# Designing a nanobody against CsrA, one variant at a time

Our target was the translational regulator CsrA, a bacterial RNA-binding protein. The binder was a nanobody of 126 residues, and both chains are numbered sequentially from their first residue. Every structure and every binding outcome here was computed, not measured, and any of them may be mistaken.

Target: MLIITRRPGEKLMIGDDVVIEVIEVSGSSVRIGIAAPKSVPVYREEIYSAVKAENTAAATADPGQLPEELPAQSPQKSSPPGS

Starting design: QVQLVESGGGPVEAGGSLRLSCAASGRTFDIYYMAWFRQAPGKEREFLSVLNWKTGRTSIADSVKGRFTMSRDPAKITVYLQMNGLKPEDTAVYYCAAIWYDYYDYYGTRLAEADWGQGTQVTVSS

Folding the sequences together gives this model.
Amino acid sequence: MLIITRRPGEKLMIGDDVVIEVIEVSGSSVRIGIAAPKSVPVYREEIYSAVKAENTAAATADPGQLPEELPAQSPQKSSPPGS
Amino acid sequence: QVQLVESGGGPVEAGGSLRLSCAASGRTFDIYYMAWFRQAPGKEREFLSVLNWKTGRTSIADSVKGRFTMSRDPAKITVYLQMNGLKPEDTAVYYCAAIWYDYYDYYGTRLAEADWGQGTQVTVSS
């Protein structure tokens, strides 16, 4: 495991296309900014196993063309997926 | 933004059966997946099953395959976990999750997010 120290406003690069930024450290929480291409989805760890299991089942059931389950491409901040 | 209410937990004898329910309300049209997890005291949260809301397809974790099944009632926006052949090691708080994607920023970054229910206790006595 790599362990590094960053202060608010500082960033780290993962490869060429993923940026992690520490936005704010506040008590027991840290705000993290993540910029990543659409091909590199981000998951909350506690739900990752469910999404992975469904992605595997979807690929097995219809491997030729998987439906787009992703949200419509509205350029809105924080809009929930769907509609 | 999705409110989830689990029900159907309680005490049950080993070998018995129990059916959990999870009713969803609020912005339910954004739901991609519904899932069941559980957490026993002192253990990490364990994935049990997931349902694709659009297709109805389900996947069950290997640890409970053959004993647990997941289903839904789309008219009530409710999912169920049927638990058969219950064992003392199934004792845990069972959680429902609604999984959806949040995307924002000018990079097109997307995050899979969850709303969680409060949990329902299942206690299996020997």

How did the starting design sit on CsrA? The modelling gave no placement we could trust, so its contacts can't be described. What we had was a framework with three variable loops, the third long and rich in tyrosine. Each variant below was built on the best design so far.

## 1. Lysine at 52, serine at 104

This variant put lysine in place of Asn52, in the second loop, and serine in place of Tyr104, in the third. What the pair did, basically, was leave predicted binding about as it was, so the starting design stayed. Neither version had a dependable placement. The edits brought in a positive charge and removed an aromatic ring, but no contacts were available to explain the result.

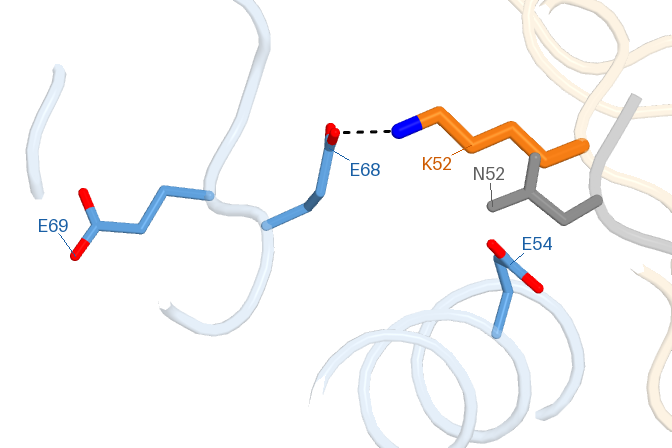
The binder's lysine in place of Asn52, with the old side chain in gray, the new one in orange, and the target's Glu54, Glu68 and Glu69 in blue. The close-ups each come from a single predicted structure, whose polar contacts are dashed; a bond that most other predictions lack is treated as absent in the text.

## 2. Four edits across the first and third loops

Here we had glutamate in place of Tyr32, aspartate in place of Tyr104, glycine in place of Ala112 and leucine in place of Glu113. Scoring the four together suggested roughly unchanged predicted binding to the target, and the starting design was kept. Again there was no reliable pose on either side. Two aromatics had become acids and one acid had become greasy, yet we can't say what any of them touched.

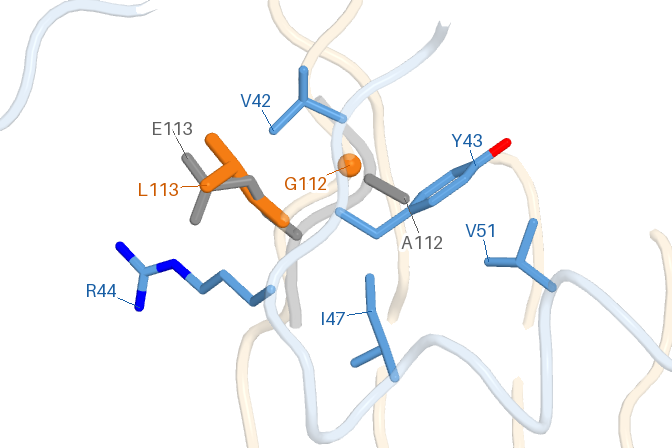
Glycine in place of the binder's Ala112 and leucine in place of its Glu113, near the target's Val42, Tyr43, Arg44, Ile47 and Val51.

## 3. Glutamine at 108, aspartate at 113

Both edits fell in the third loop: glutamine in place of Gly108 and aspartate in place of Glu113. This variant is predicted to bind more strongly, and it became the best design so far. Now contacts could be read. Asp113 lay against the target's Arg44 and formed a salt bridge with it, while Gln108 made only slight contact with the target's Ala36 and Lys38. Opposite charges suit that pairing, but glutamate carried the same charge, so charge alone doesn't explain the gain.

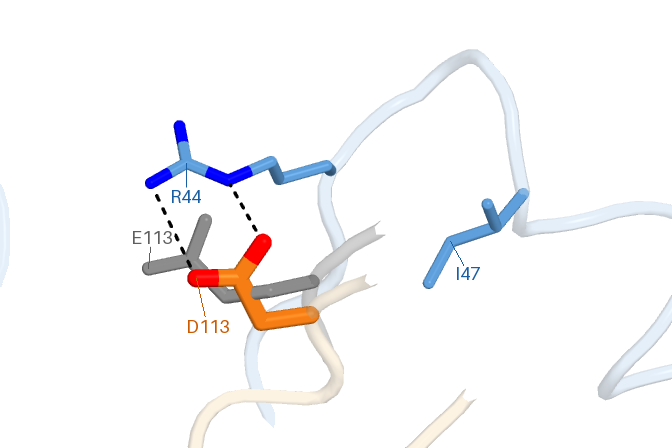
Aspartate in place of the binder's Glu113, with the target's Arg44 and Ile47.

## 4. Four edits, one of them arginine at 107

The edits were aspartate in place of Tyr32, alanine in place of Ser59, tyrosine in place of Trp100 and arginine in place of Tyr107. Introducing them into the binder increased its predicted affinity for the target, and all four were carried forward. Tyr32 had rested on the target's Gln73; Asp32 had no lasting contact. Ala59 settled on the target's Ala53, where Ser59 had only grazed that helix. Arg107 lay on the target's Ala35, where Tyr107 had lightly met Ala36. Position 100 touched nothing steadily before or after, and Ile99 lost the target's Val51. A small nonpolar residue at 59 may suit the alanine-rich helix, but the gain can't be pinned on one edit.

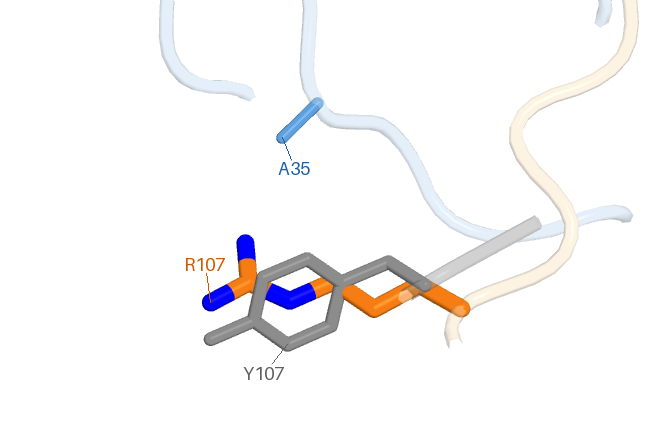
Arginine in place of the binder's Tyr107, near the target's Ala35, with the old binder laid onto the new pose.

## 5. Four edits across the second and third loops

Next came lysine in place of Asn52, asparagine in place of Arg57, methionine in place of Thr109 and phenylalanine in place of Leu111. This mutant is expected to bind the target less avidly than the best design so far, so it was set aside. Lys52 still lay on the target's Glu54 but lost Asn52's hydrogen bond to it. Asn57 lost both Arg57's salt bridge with Glu54 and its packing on Ala57 and Ala58. Met109 covered the target's Ile34, Ala35 and Ala36, but gave up the threonine side chain's hydrogen bond to the backbone of Ala36. Phe111 kept Val42 and Tyr43 and added Arg44. The whole pose shifted, and lost polar contacts probably outweighed the added packing.

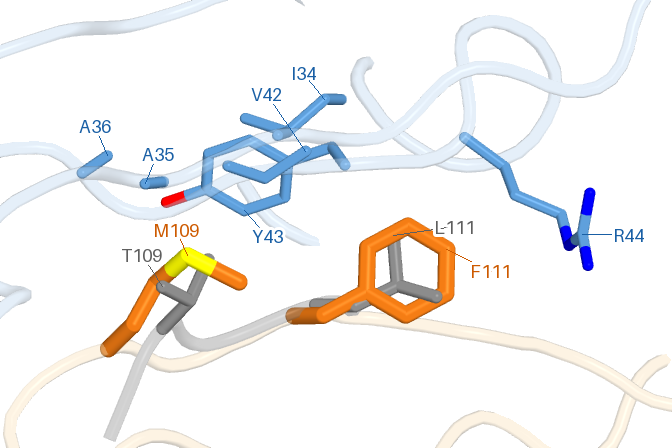
Methionine in place of the binder's Thr109 and phenylalanine in place of its Leu111, near the target's Ile34, Ala35, Ala36, Val42, Tyr43 and Arg44, with the old binder laid onto the new pose.

## 6. The same four positions, other side chains

This time it was phenylalanine in place of Asn52, glutamine in place of Arg57, serine in place of Thr109 and asparagine in place of Leu111. The predicted binding outlook was likely negative, and strongly so; the variant was dropped. Its modelled placement couldn't be trusted, so the new contacts are unknown. At stake were two polar links to the target's Glu54, the hydrogen bond to Ala36's backbone, and Leu111's packing on Val42 and Tyr43. Polar asparagine is probably a poor stand-in for leucine there, though the edits weren't separated.

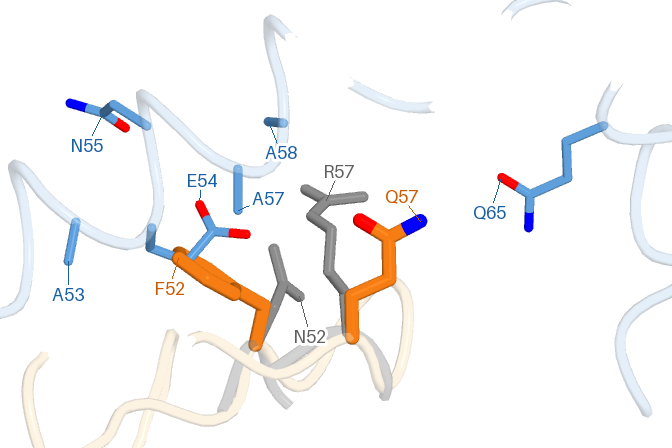
Glutamine in place of the binder's Arg57 and phenylalanine in place of its Asn52, near the target's Ala53, Glu54, Asn55, Ala57, Ala58 and Gln65, laid onto the earlier pose.

## 7. Four edits within the third loop

We then looked at tyrosine in place of Arg107, alanine in place of Thr109, leucine in place of Asp113 and glycine in place of Ala114. What this set did, basically, was cut predicted binding sharply, and it went no further. No firm pose came back. In the best design so far, Asp113 held the target's Arg44 by a salt bridge and Ala114 lay on Ile47. Leucine has no charge to offer Arg44, which may be part of the loss.

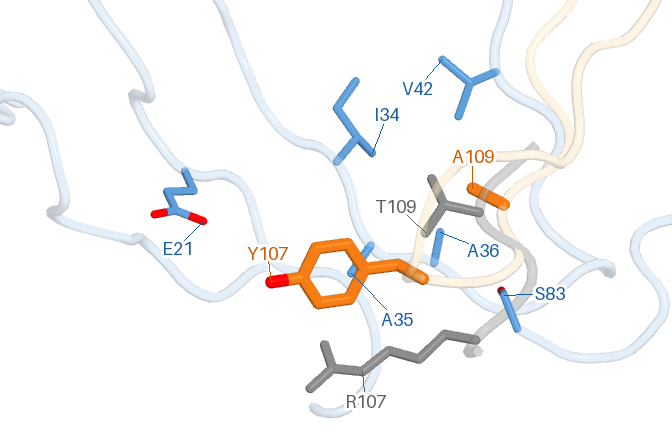
Tyrosine in place of the binder's Arg107 and alanine in place of its Thr109, near the target's Glu21, Ile34, Ala35, Ala36, Val42 and Ser83.

## 8. Tyrosine at 57, leucine at 59, and two more

The edits were tyrosine in place of Arg57, leucine in place of Ala59, isoleucine in place of Leu111 and glycine in place of Ala112. Scoring them suggested much poorer predicted binding to the target, and the variant was rejected. The new placement was too uncertain to read. Before the edits, Ala59 sat on the target's Ala53, and Ala112 lay on Tyr43 while its backbone bonded to those of Val42 and Arg44. Leucine may be too bulky for the spot alanine filled, but that remains a guess among four changes.

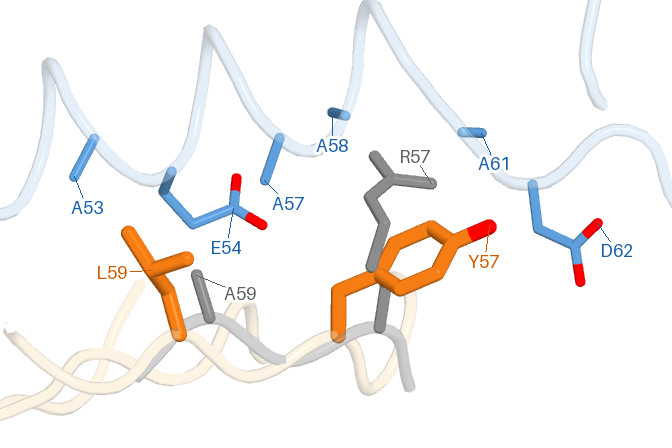
Tyrosine in place of the binder's Arg57 and leucine in place of its Ala59, near the target's Ala53, Glu54, Ala57, Ala58, Ala61 and Asp62.

## 9. Two aromatics in the third loop

Two edits here: tryptophan in place of Gln108 and tyrosine in place of Leu111. The variant is predicted to bind far less strongly, and the best design so far stood. Gln108 had only brushed the target's Lys38, whereas Leu111 had packed on Val42 and Tyr43. With no settled pose for the variant, the contacts couldn't tell us which aromatic mattered more.

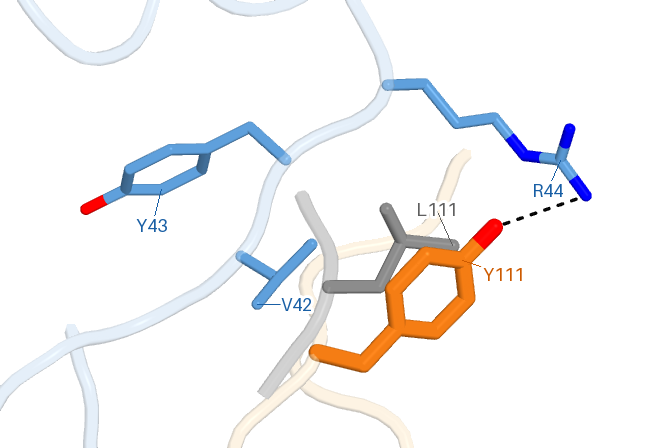
Tyrosine in place of the binder's Leu111, near the target's Val42, Tyr43 and Arg44.

## 10. Three glycines and a leucine

This one had leucine in place of Tyr100 and glycine in place of each of Gln108, Thr109 and Asp113. Introducing these edits decreased the binder's predicted affinity for the target by a wide margin, so none was kept. Tyr100 had no steady contact to lose. But glycine has no side chain with which to replace Thr109's hydrogen bond to Ala36's backbone or Asp113's salt bridge with Arg44, and that likely hurt. The variant's own pose was unclear.

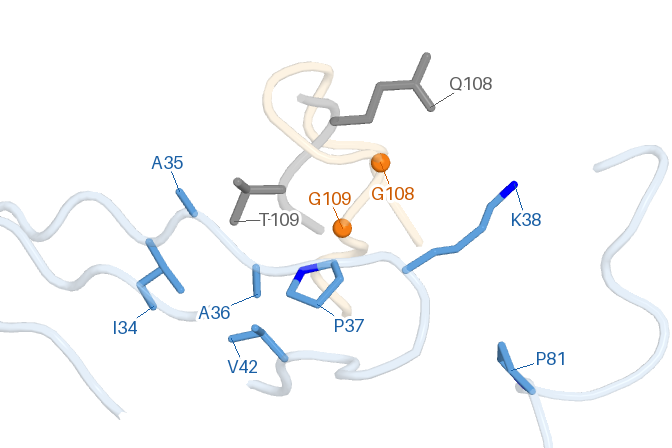
Glycine in place of the binder's Thr109 and Gln108, near the target's Ile34, Ala35, Ala36, Pro37, Lys38, Val42 and Pro81.

## 11. Three second-loop edits and aspartate at 110

We had isoleucine in place of Val50, lysine in place of Asn52, tryptophan in place of Ala59 and aspartate in place of Arg110. This mutant is expected to bind the target far less avidly than the best design so far, which therefore held. Val50 had packed on the target's Ala50 and Glu54, and Arg110 on Pro41. Tryptophan is much larger than the alanine that had rested on Ala53, so crowding is plausible. The model offered no convincing arrangement to check that against.

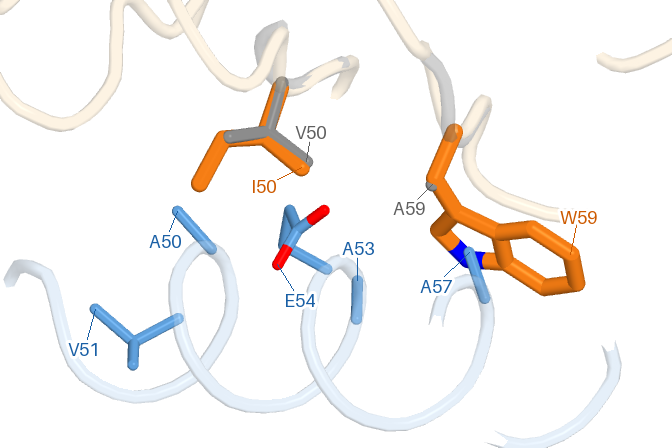
Tryptophan in place of the binder's Ala59 and isoleucine in place of its Val50, near the target's Ala50, Val51, Ala53, Glu54 and Ala57, laid onto the earlier pose.

## 12. Methionine, phenylalanine, aspartate, glycine

The edits were methionine in place of Asn52, phenylalanine in place of Arg107, aspartate in place of Thr109 and glycine in place of Leu111. The predicted binding outlook was likely very negative, and the variant was discarded. Glycine removed the side chain that had covered the target's Val42 and Tyr43, and methionine can't form Asn52's side-chain hydrogen bond. Either could have contributed; without a credible pose we can't rank them.

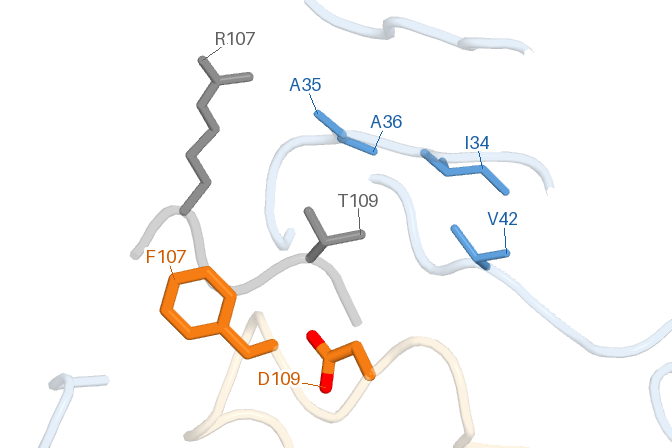
Phenylalanine in place of the binder's Arg107 and aspartate in place of its Thr109, near the target's Ile34, Ala35, Ala36 and Val42, laid onto the earlier pose.

## 13. Lysine at 33 and at 110

Two lysines went in, one in place of Tyr33 in the first loop and one in place of Arg110 in the third. What the pair did, basically, was weaken predicted binding severely, and neither was kept. Tyr33 had packed on the target's Val51 and Glu54, while Arg110 had packed on Pro41. The second edit preserved positive charge; the first lost an aromatic ring, perhaps the costlier change. The new pose was not dependable.

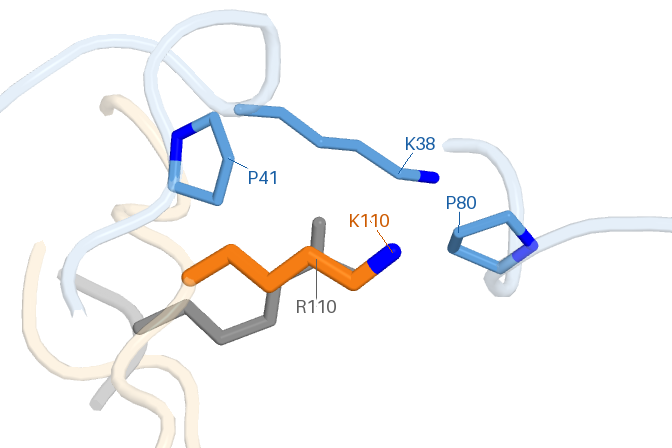
Lysine in place of the binder's Arg110, near the target's Lys38, Pro41 and Pro80.

## 14. Arginine at 33, with three companions

Here arginine took the place of Tyr33, serine of Ala35, alanine of Val50 and phenylalanine of Leu111. Scoring the four suggested much poorer predicted binding to the target, and the best design so far was unchanged. Tyr33 and Val50 had both packed against the target's Glu54, with Val51 and Ala50 beside it, and Ala35 had lightly met Ala50. Losing nonpolar surface at 33 and 50 probably didn't help, but the pose was too doubtful to confirm it.

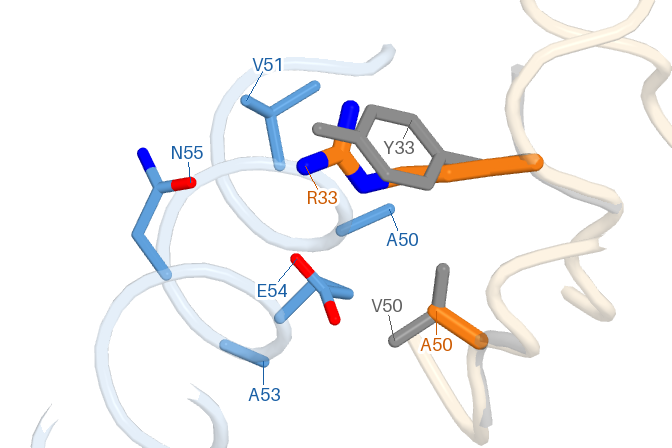
Arginine in place of the binder's Tyr33 and alanine in place of its Val50, near the target's Ala50, Val51, Ala53, Glu54 and Asn55, laid onto the earlier pose.

## 15. Lysine at 110, alone

This variant had a single edit, lysine in place of Arg110. It is predicted to bind more strongly, and lysine was carried forward. The listed contacts didn't change: packing on the target's Pro41, and a backbone-to-backbone hydrogen bond with Val42. They don't explain the gain. The result does shift suspicion for the earlier double-lysine variant onto lysine at 33.

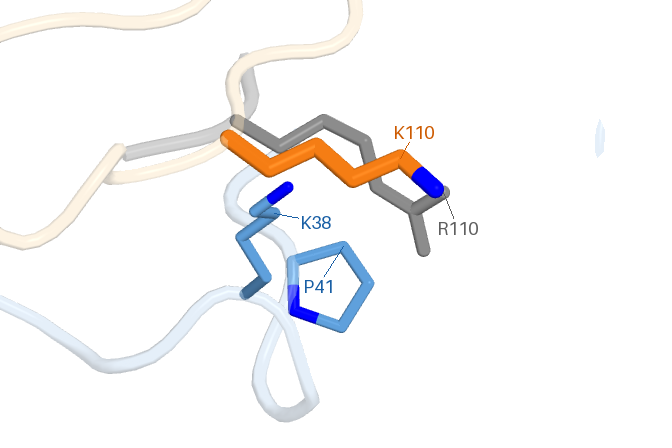
Lysine in place of the binder's Arg110, near the target's Lys38 and Pro41.

## 16. Tyrosine at 111, alone

Again there was one edit, tyrosine in place of Leu111. Introducing it into the binder greatly decreased its predicted affinity for the target, so leucine stayed. Tyr111 still packed on the target's Val42 and gained packing and a hydrogen bond with Arg44, but lost Tyr43. The pose moved: Tyr33 left Val51, Asp113 no longer packed on Arg44, and Ala112 lost its backbone bond to Arg44. The larger, more polar side chain probably disturbed its neighbours more than its new bond repaid.

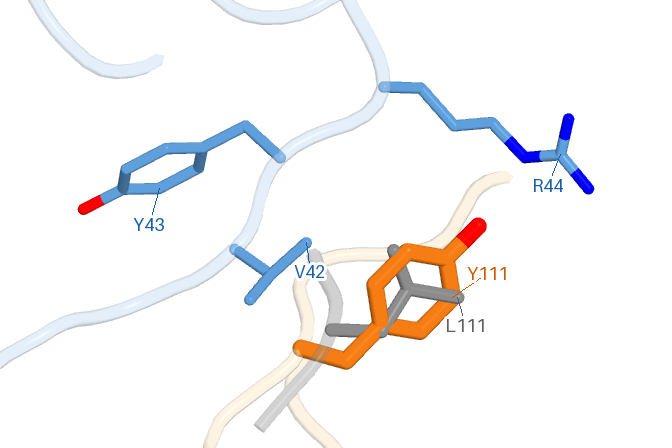
Tyrosine in place of the binder's Leu111, near the target's Val42, Tyr43 and Arg44, with the old binder laid onto the new pose.

## 17. Isoleucine at 57, with three companions

The edits were aspartate in place of Gly56, isoleucine in place of Arg57, serine in place of Asp102 and methionine in place of Asp115. This mutant is expected to bind the target more avidly than the previous best, and all four edits were carried forward. Only position 57 had steady contacts. Ile57 gave up the salt bridge with the target's Glu54, kept Ala57 and Ala58, and added Leu66. A greasy side chain suits those nonpolar neighbours, which may account for some of the gain, though its companions can't be ruled out.

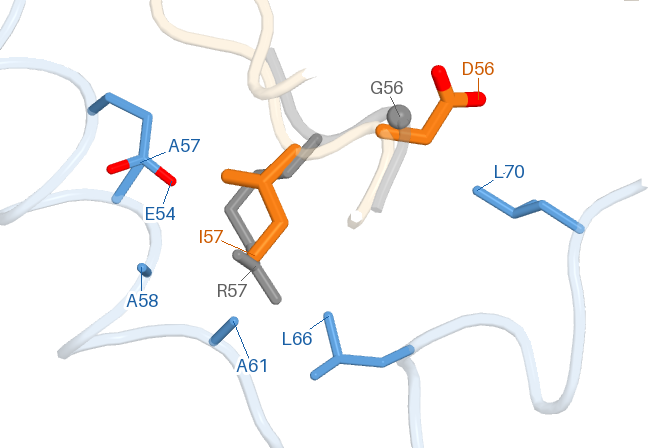
Isoleucine in place of the binder's Arg57 and aspartate in place of its Gly56, near the target's Glu54, Ala57, Ala58, Ala61, Leu66 and Leu70, with the old binder laid onto the new pose.

## 18. Two valines, a serine and a glycine

This variant put valine in place of Ala35, serine in place of Tyr103, glycine in place of Arg107 and valine in place of Ala112. The predicted binding outlook was likely strongly negative, and the edits were not kept. Both valines held their ground, Val35 on the target's Ala50 and Val112 on Tyr43 and Ile47. But Ser103 lost Tyr103's packing on Lys38, and Gly107 lost Arg107's packing on Ala35 and its side chain's hydrogen bond to Asp17's backbone. Those two truncations probably cost more than the valines added.

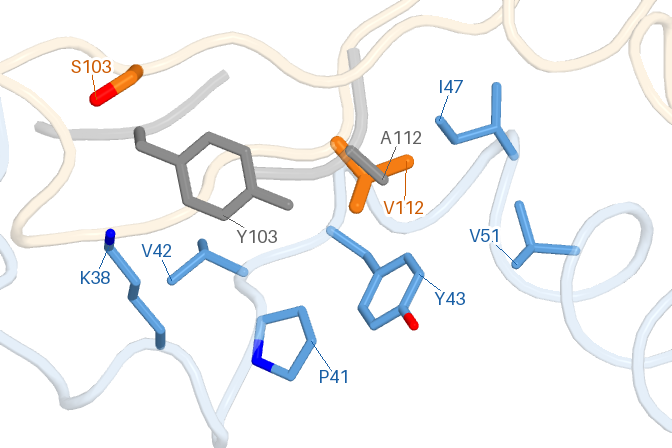
Valine in place of the binder's Ala112 and serine in place of its Tyr103, near the target's Lys38, Pro41, Val42, Tyr43, Ile47 and Val51.

## The design that came out on top

The overall best was the variant with isoleucine at 57, which also carried the earlier edits at 32, 59, 100, 107, 108, 110 and 113. It is predicted to bind far better than the starting design, with moderate confidence in its interface.

Final design: QVQLVESGGGPVEAGGSLRLSCAASGRTFDIDYMAWFRQAPGKEREFLSVLNWKTDITAIADSVKGRFTMSRDPAKITVYLQMNGLKPEDTAVYYCAAIYYSYYDYRQTKLADAMWGQGTQVTVSS

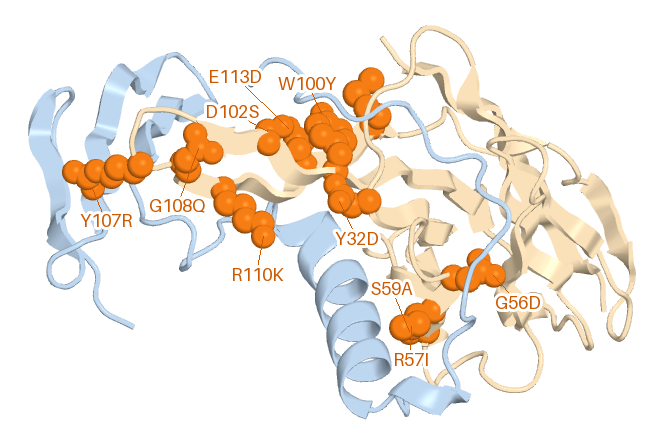
The whole final complex, with the target in pale blue, the binder in pale orange, and the side chains that differ from the start as orange spheres.

## What this target wants from a binder

The predictions favor a mostly nonpolar second loop against the target's alanine-rich helix: valine at 50, small alanine at 59, and isoleucine at 57 reaching Leu66. Asn52 adds a hydrogen bond to Glu54, and no replacement there clearly helped. In the first loop, keep aromatic Tyr33; lysine and arginine both appeared in much weaker predicted variants.

In the third loop, leucine at 111 is the best-supported choice, since tyrosine was predicted to fail there even alone. Lysine at 110 also stands on its own computed evidence. Aspartate at 113 suits the target's Arg44, and threonine at 109 suits the backbone of Ala36; every replacement tried at 109 came in a variant predicted to be weaker. Arginine at 107 and tyrosine at 103 look worth keeping too, though their losses were never isolated.

What to avoid, on these predictions, is bulk at 59, glycine where a side chain does the work, and loss of the negative charge at 113. Most of these warnings come from combined edits, so treat them as leads to test one at a time.